Designing an antibody against an HNH nuclease domain-containing protein

Target, an HNH nuclease domain-containing protein from the Sinorhizobium/Ensifer group: MRHYNGRCVVSNFAVAEVLEAAHIVPFSEDTQLRDDPRNGLLLRRDLHSLFDALMLSIHHKTGQLHVAPVLDNSPYSKLKGKVIRHFADRQLLKTHFQVFANKWSMEL

Starting antibody Fv: VH: QVQLVQSGSELKKPGASVKVSCKASEYTSGSVGINWVKQAPGQGFEWMGWILIIFRQPTYAQGFTGRFVFSLDTSVSTAYLQISSLKAEDTATYYCANQVHTYIQYWGQGTTVTVSS VL: DVVMTQTPPSLPVNPGEPASISCRSSQSLLGSNGINNLHWYLQKPGQSPQLLIYKVSNRASGVPDRFSGSGSGTDFTLKISWVEAEDVGVYFCSQKLYEYTTFGGGTKLEIK

Co-folded model of the target and the binder:
Amino acid sequence: MRHYNGRCVVSNFAVAEVLEAAHIVPFSEDTQLRDDPRNGLLLRRDLHSLFDALMLSIHHKTGQLHVAPVLDNSPYSKLKGKVIRHFADRQLLKTHFQVFANKWSMEL
Amino acid sequence: QVQLVQSGSELKKPGASVKVSCKASEYTSGSVGINWVKQAPGQGFEWMGWILIIFRQPTYAQGFTGRFVFSLDTSVSTAYLQISSLKAEDTATYYCANQVHTYIQYWGQGTTVTVSS
Amino acid sequence: DVVMTQTPPSLPVNPGEPASISCRSSQSLLGSNGINNLHWYLQKPGQSPQLLIYKVSNRASGVPDRFSGSGSGTDFTLKISWVEAEDVGVYFCSQKLYEYTTFGGGTKLEIK
């Protein structure tokens, strides 16, 4: 949370009441992954929901935001290609992106 | 190689439930998800949906969003299909199949569910 | 909905003769990555299906060279350069352009 200065990494929105800490990779009862601050992003609630549903993902090398094709006719399509500055672990982002890309039949 | 072994065929009455298991020999290697496919007697294939392994997120095809539940137990490398409130039209062979990239690589042997009054 | 239309539904062939199966989609299967997401499966009598060809033209492991796939966009073809008795079964195409998979209706290949 504090690594992100109270701002959504995608929208830069700073109203704390609508910001949430999103896990990049789901955890089990094993606290190692749950408590890792590099397995988290600060997101506005709607973007958190889309990220968890694998409708948004951040490319691990470029930092670019990818948006699922199902959202092409939504306001979220305007976010495509935005470079996200984050403190997340690149390998955790890679895991999320690989599953996202396979879900939507996109290039890895 | 991934081997998918399904539970045995079942005879059920209308209104009952069934839970088909699909055990993978190598659950996490290469596979992104587990597909479920219905083949009614003498018919082609109907994709029911799939479940993502790491994220445990199911996607259901239209027509399979109600009485059908996909689940995983990764501790025993097993995917499950549960069908509730069985109807005569549910009589079919059900296949699990692993997803690699955009295609199915291996299919289970199939589980025949027969719903008869 | 991506509808897959497969022809013919039945294909009797003499041993040693070529066979050709058509698969047509209701929309282009060309993904944003430039790959056509069209795959072929074979269900031999009494068996579960097996992968035959993936991504239009790539043969799965153990599939003989006499099987080939071609096509792009909406029109795809599976060819068997010469049919053998072991090729009997139902051939079907599938697509996964986005999150949903759909199958063609199948082509039953029989020996005459």

The site centres on the target's helical residues Val99, Asn102, Lys103 and Trp104 and the following loop, with Pro26, Leu54 and Pro69 nearby. Numbering is sequential along each chain shown. All structures and outcomes here are computed predictions, untested by experiment. The starting antibody is our first working design.

Round 1 makes heavy-chain V32R and light-chain Y98N. The valine touches target Asn102, and the tyrosine target Pro69 and Trp104. Good idea or bad for predicted binding?

Prediction: Bad idea; modelled binding drops sharply. No reliable complex emerges, so contacts cannot show which substitution is responsible.

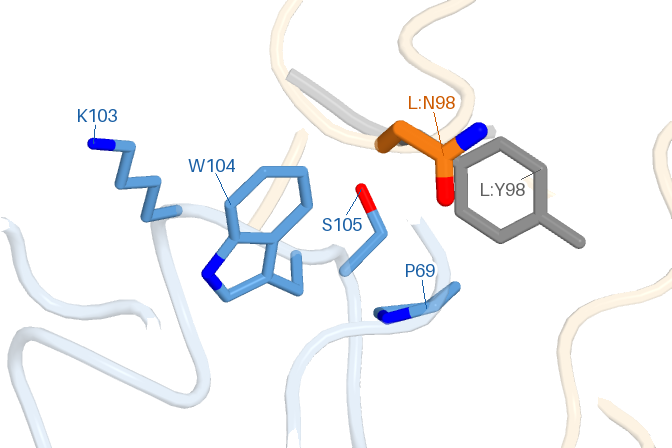
Light-chain Y98N, old side chain gray and new orange, with target Pro69, Lys103, Trp104 and Ser105 in blue. The close-ups each come from a single predicted structure, whose polar contacts are dashed; the text goes by what most predictions agree on, which may be fewer bonds.

Round 2 tries heavy-chain Q57A and light-chain N33S. The glutamine touches target Ala53 and hydrogen-bonds to Lys103 and the Asp52 backbone; the asparagine meets target Glu107. Would modelled binding be better or worse?

Prediction: Far worse than the working design, with no dependable pose. Alanine cannot form glutamine's side-chain hydrogen bonds, which may contribute.

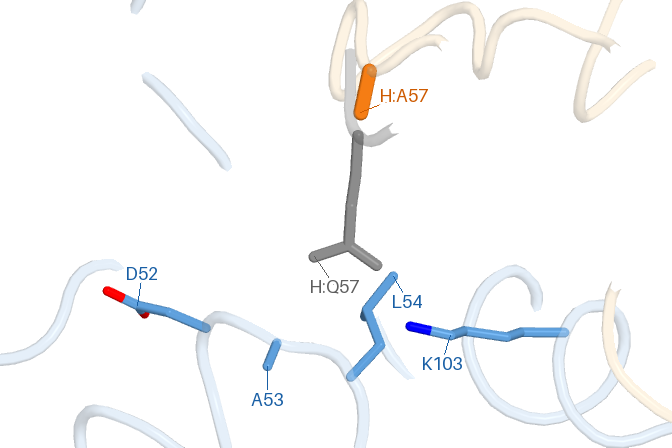
Heavy-chain Q57A with target Asp52, Ala53 and Lys103.

Round 3 pairs heavy-chain L52F with light-chain K96E. The leucine rests on target Val99; the lysine hydrogen-bonds to target Asn102, Lys103 and Ser105. How does this stack up against the working design?

Prediction: Far behind it, with uncertain placement. Glutamate cannot donate side-chain hydrogen bonds to backbone carbonyls as lysine can, though the bulkier phenylalanine could also matter.

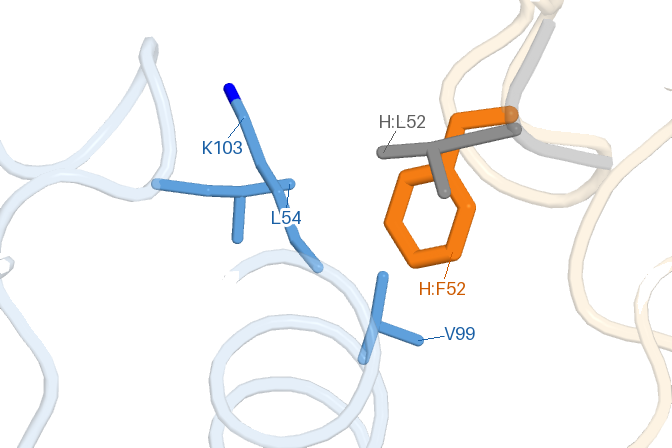
Heavy-chain L52F, laid onto the earlier pose, with target Leu54, Val99 and Lys103.

Round 4 makes heavy-chain F55Y and light-chain N33E. The phenylalanine sits among target Pro26, Leu54, His96 and Val99, and the asparagine against target Glu107. Favourable or unfavourable?

Prediction: Favourable, and both substitutions carry forward. Tyrosine keeps the ring contacts and adds a hydrogen bond to the target's Ile24 backbone, plausibly through its hydroxyl. The glutamate still touches target Glu107, while heavy-chain Ile54 leaves target Thr95. The new bond may help, but neither substitution is tested alone.

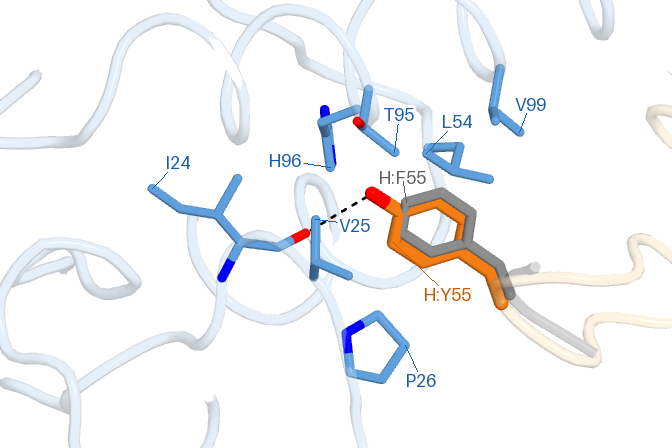
Heavy-chain F55Y with target Ile24, Pro26, Leu54, His96 and Val99.

Round 5 tries heavy-chain Q57W and light-chain L97T. The glutamine bonds to target Asp52 and Lys103, and the leucine's backbone to target Ser105. Does predicted binding go down?

Prediction: Yes, steeply, and no convincing complex forms. Tryptophan may be too bulky for this polar spot.

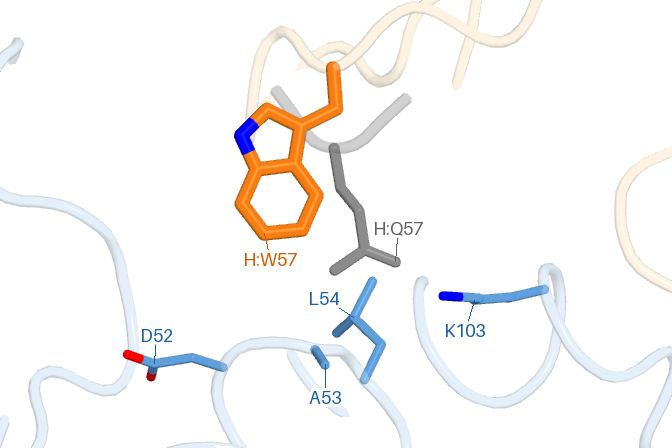
Heavy-chain Q57W with target Asp52, Ala53 and Lys103.

Round 6 combines heavy-chain H101T and light-chain E33Y. The histidine grazes target Asn102; the glutamate lies against target Glu107. Good idea or bad?

Prediction: Neither, really; computed binding holds steady and the working design stays. Threonine also grazes target Asn102, and tyrosine reaches target Met106 as well as Glu107, without evident benefit.

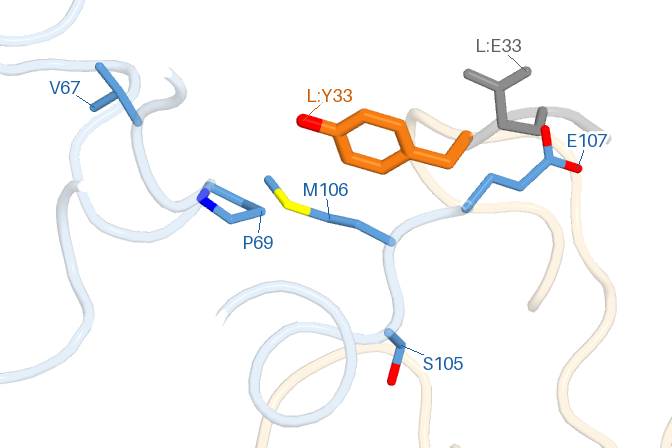
Light-chain E33Y, the old binder laid onto the new pose, with target Met106 and Glu107.

Round 7 makes heavy-chain L52V and Y55F. Both old residues touch target Val99, and the tyrosine also bonds to target Ile24. Would modelled binding be better or worse?

Prediction: Much worse, with no trustworthy pose. Removing the hydroxyl and shortening the leucine might both loosen this patch.

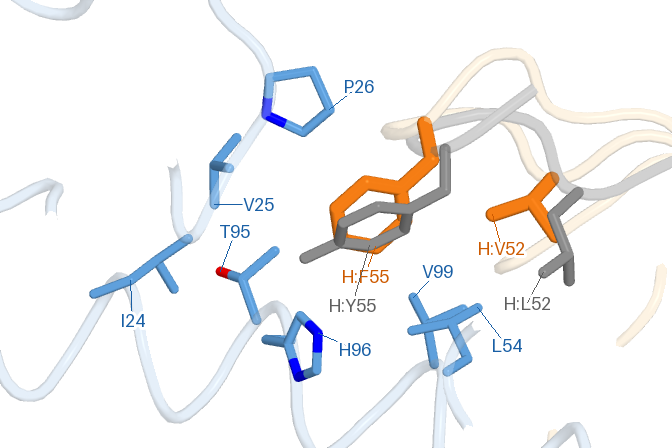
Heavy-chain Y55F and L52V with target Ile24, Pro26, Leu54 and Val99.

Round 8 tries heavy-chain H101N and I104M. The histidine brushes target Asn102; the isoleucine has no consistent target contact. How does the variant compare with the working design?

Prediction: Roughly level, so neither is kept. Asparagine still only brushes the target and methionine finds no partner, consistent with the flat result.

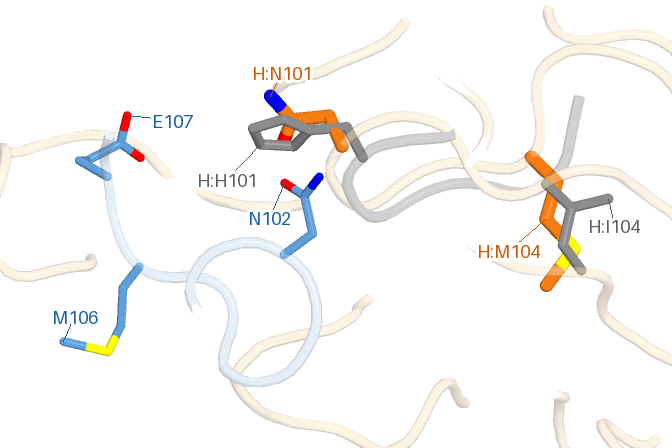
Heavy-chain H101N and I104M with target Asn102, Met106 and Glu107.

Round 9 pairs heavy-chain Y55R with light-chain Y98N. The first tyrosine occupies the target's Pro26 and Leu54 patch; the second touches target Pro69 and Trp104, its backbone bonding to Ser105. Is this favourable or unfavourable?

Prediction: Strongly unfavourable, leaving the placement unresolved. Charged arginine may suit that largely nonpolar patch poorly, although Y98N also features in the loss in round 1.

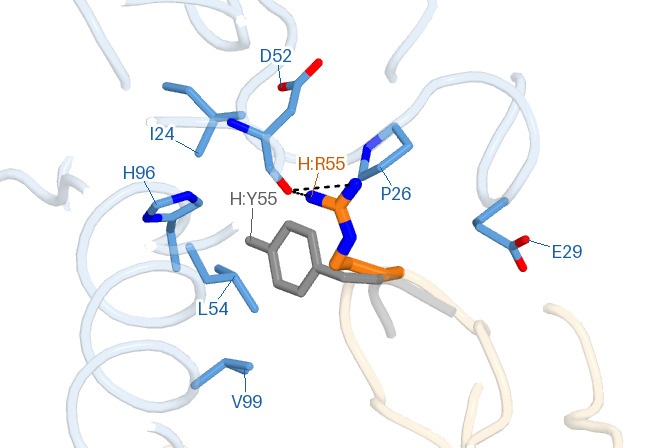
Heavy-chain Y55R with target Ile24, Pro26, Leu54 and Val99.

Round 10 makes heavy-chain V32F and light-chain Y98D. The valine contacts target Val99 and Asn102, and the tyrosine target Pro69, Trp104 and Ser105. Does predicted binding fall?

Prediction: No, it stays level, and the working design stands. Aspartate keeps only the backbone bond to target Ser105, while phenylalanine adds target Gln98. Heavy-chain His101 gains a backbone bond to target Asn102, and light-chain Leu97 loses its bond to target Ser105. Gains and losses may cancel.

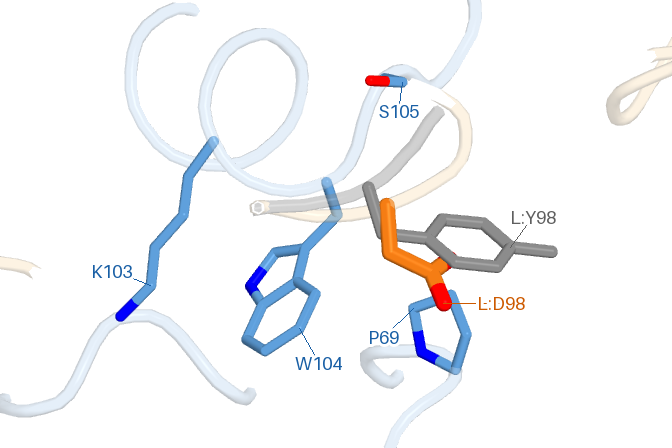
Light-chain Y98D with target Pro69, Trp104 and Ser105.

Round 11 tries light-chain N37D and Y98H. The asparagine skims target Ser105; the tyrosine meets target Pro69, Trp104 and Ser105. Good idea or bad?

Prediction: Bad idea; expected binding falls a long way. There is no reliable structure to explain why.

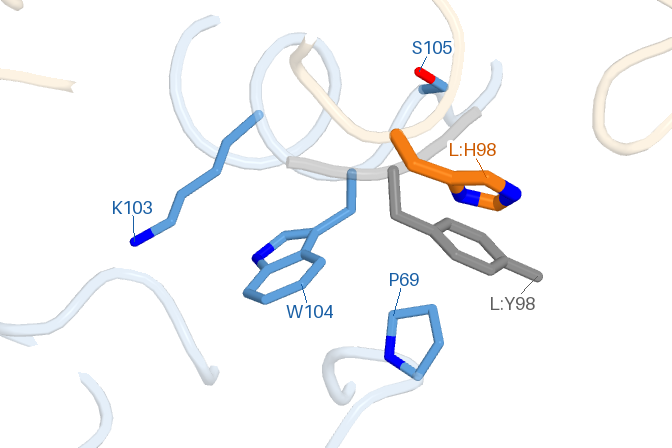
Light-chain Y98H with target Pro69, Trp104 and Ser105.

Round 12 combines heavy-chain Q99T and light-chain N37F. The glutamine has no lasting target contact; the asparagine skims target Ser105. Would modelled binding be better or worse?

Prediction: Better, and both join the working design. Phenylalanine settles against target Ser105, perhaps filling spare space, while threonine could act only indirectly. Heavy-chain His101 gains a backbone bond to target Asn102, and light-chain Tyr98 loses its own to target Ser105.

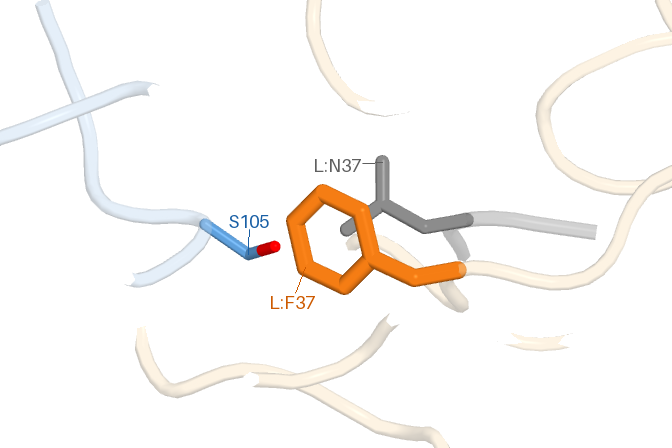
Light-chain N37F with target Ser105.

Round 13 makes light-chain G31N and L97Y. The glycine has no regular target partner; the leucine's backbone bonds to target Ser105. How does this stack up against the working design?

Prediction: Ahead of it, so both are kept. Asparagine hydrogen-bonds to the target's Ser105 backbone, while tyrosine only grazes that residue. Light-chain Tyr98 regains its backbone bond, heavy-chain Thr102 shifts from target Ser105 to Asn102, and a close approach of like charges between light-chain Glu33 and target Glu107 disappears. New bonding and less repulsion may both help.

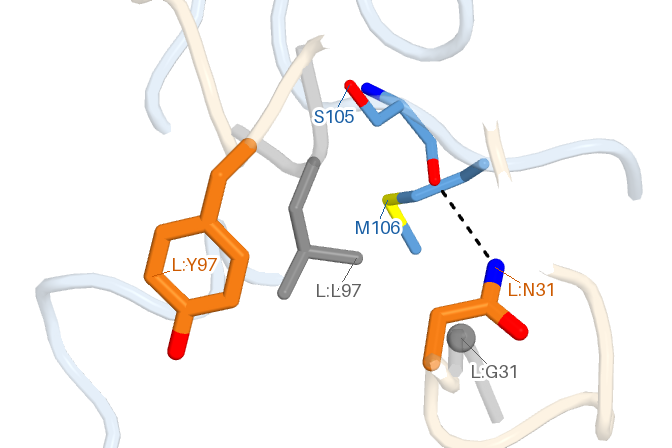
Light-chain L97Y and G31N with target Ser105 and Met106.

Round 14 tries heavy-chain W50D and light-chain E33Y. The tryptophan lies against target Lys103; the glutamate touches target Glu107 and bonds to its backbone. Favourable or unfavourable?

Prediction: Very unfavourable. Aspartate loses hold of the target, tyrosine merely brushes target Met106 and Glu107, and heavy-chain His101 loses its backbone bond. Since E33Y is tolerated in round 6, the missing tryptophan is the likelier cause, though the background differs.

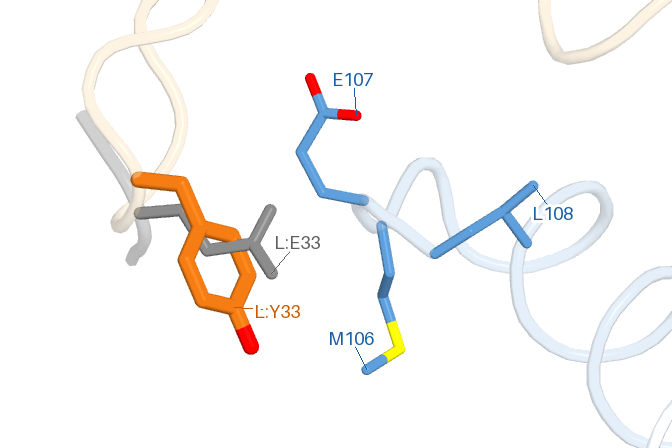
Light-chain E33Y with target Met106, Glu107 and Leu108.

Round 15 pairs heavy-chain Y55P with light-chain Y97R. The first tyrosine bonds to target Ile24 amid Pro26, Leu54, His96 and Val99; the second grazes target Ser105. Does predicted binding go down?

Prediction: Yes, greatly. Proline retains only target Pro26 and Leu54, though arginine's backbone bonds to target Ser105. Target Glu107 loses a salt bridge with light-chain Lys55 and again nears the charge of light-chain Glu33, while light-chain Tyr98 leaves target Trp104. These setbacks probably outweigh the gains.

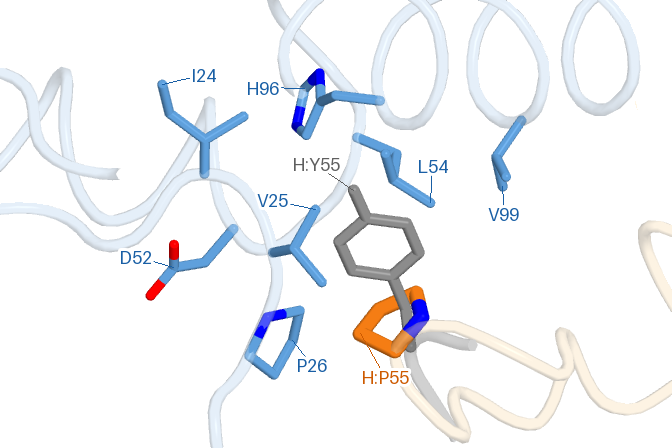
Heavy-chain Y55P with target Ile24, Pro26, Leu54, His96 and Val99.

Round 16 makes heavy-chain L52V and light-chain Y98W. The leucine touches target Val99, and the tyrosine target Pro69, Trp104 and Ser105. Good idea or bad?

Prediction: Bad idea; computed binding drops sharply, even though valine keeps target Val99 and tryptophan adds target Val70. Heavy-chain contacts rearrange: despite some gains, Trp50 leaves target Lys103, Tyr55 leaves target His96, and Thr102 loses a backbone bond to target Asn102. As L52V also appears in round 7, the leucine may support its neighbours.

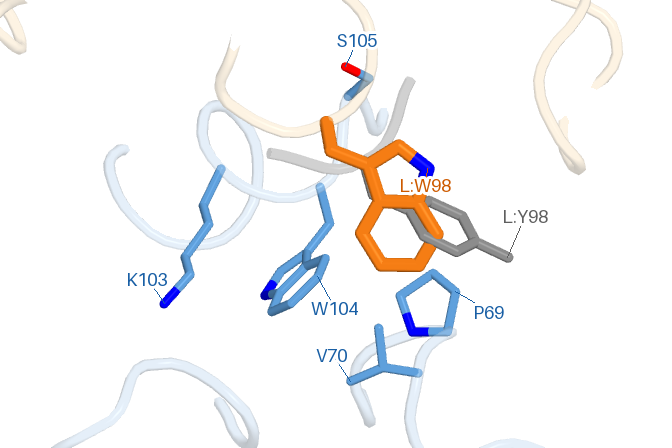
Light-chain Y98W with target Pro69, Val70 and Trp104.

Round 17 tries heavy-chain H101N and light-chain Y98Q. The histidine's backbone bonds to target Asn102; the tyrosine meets target Pro69, Trp104 and Ser105. Would modelled binding be better or worse?

Prediction: Better, and both carry forward. The backbone bonds to target Asn102 and Ser105 persist, and glutamine keeps target Pro69 but gives up Trp104. These contacts do not explain the improvement.

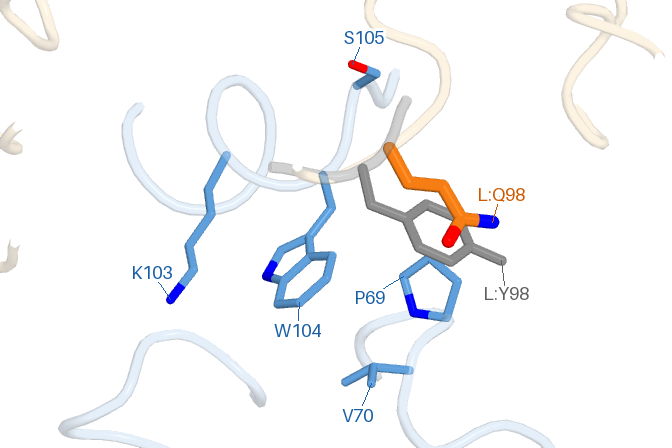
Light-chain Y98Q with target Pro69, Trp104 and Ser105.

The best design overall carries heavy-chain F55Y, Q99T and H101N with light-chain G31N, N33E, N37F, L97Y and Y98Q. It is predicted to bind far better than the start, with a confidently modelled interface.

Final design: VH: QVQLVQSGSELKKPGASVKVSCKASEYTSGSVGINWVKQAPGQGFEWMGWILIIYRQPTYAQGFTGRFVFSLDTSVSTAYLQISSLKAEDTATYYCANTVNTYIQYWGQGTTVTVSS VL: DVVMTQTPPSLPVNPGEPASISCRSSQSLLNSEGINFLHWYLQKPGQSPQLLIYKVSNRASGVPDRFSGSGSGTDFTLKISWVEAEDVGVYFCSQKYQEYTTFGGGTKLEIK

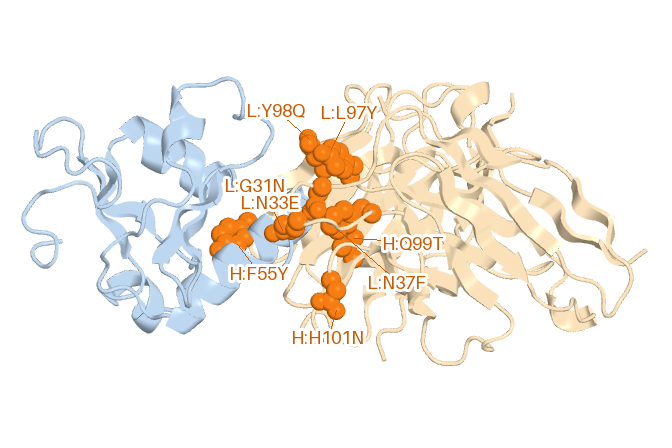
The final complex, target pale blue and binder pale orange, with side chains that differ from the start as orange spheres.

What does this target want? Substitutions come in pairs here, so preferences at single positions are inferences. On the heavy chain, the predictions favour Tyr55, with a ring for the patch around target Pro26 and Leu54 and a hydroxyl for the Ile24 backbone. They also favour medium-sized, nonpolar Leu52 on target Val99, with aromatic Trp50 and polar Gln57 at target Lys103. Heavy-chain positions 101 and 102 hold target Asn102 through their backbones.

On the light chain, the predictions favour surrounding target Ser105 with hydrogen-bonding Lys96 and Asn31 and the ring of Phe37, while Glu33 bonds to the target's Glu107 backbone. Light-chain position 98 needs no ring: glutamine serves, although asparagine, histidine and tryptophan appear only in much poorer pairs. The predictions argue against resizing heavy-chain Leu52 or Gln57, replacing heavy-chain Tyr55, or placing acids at heavy-chain 50 or light-chain 37 and 96.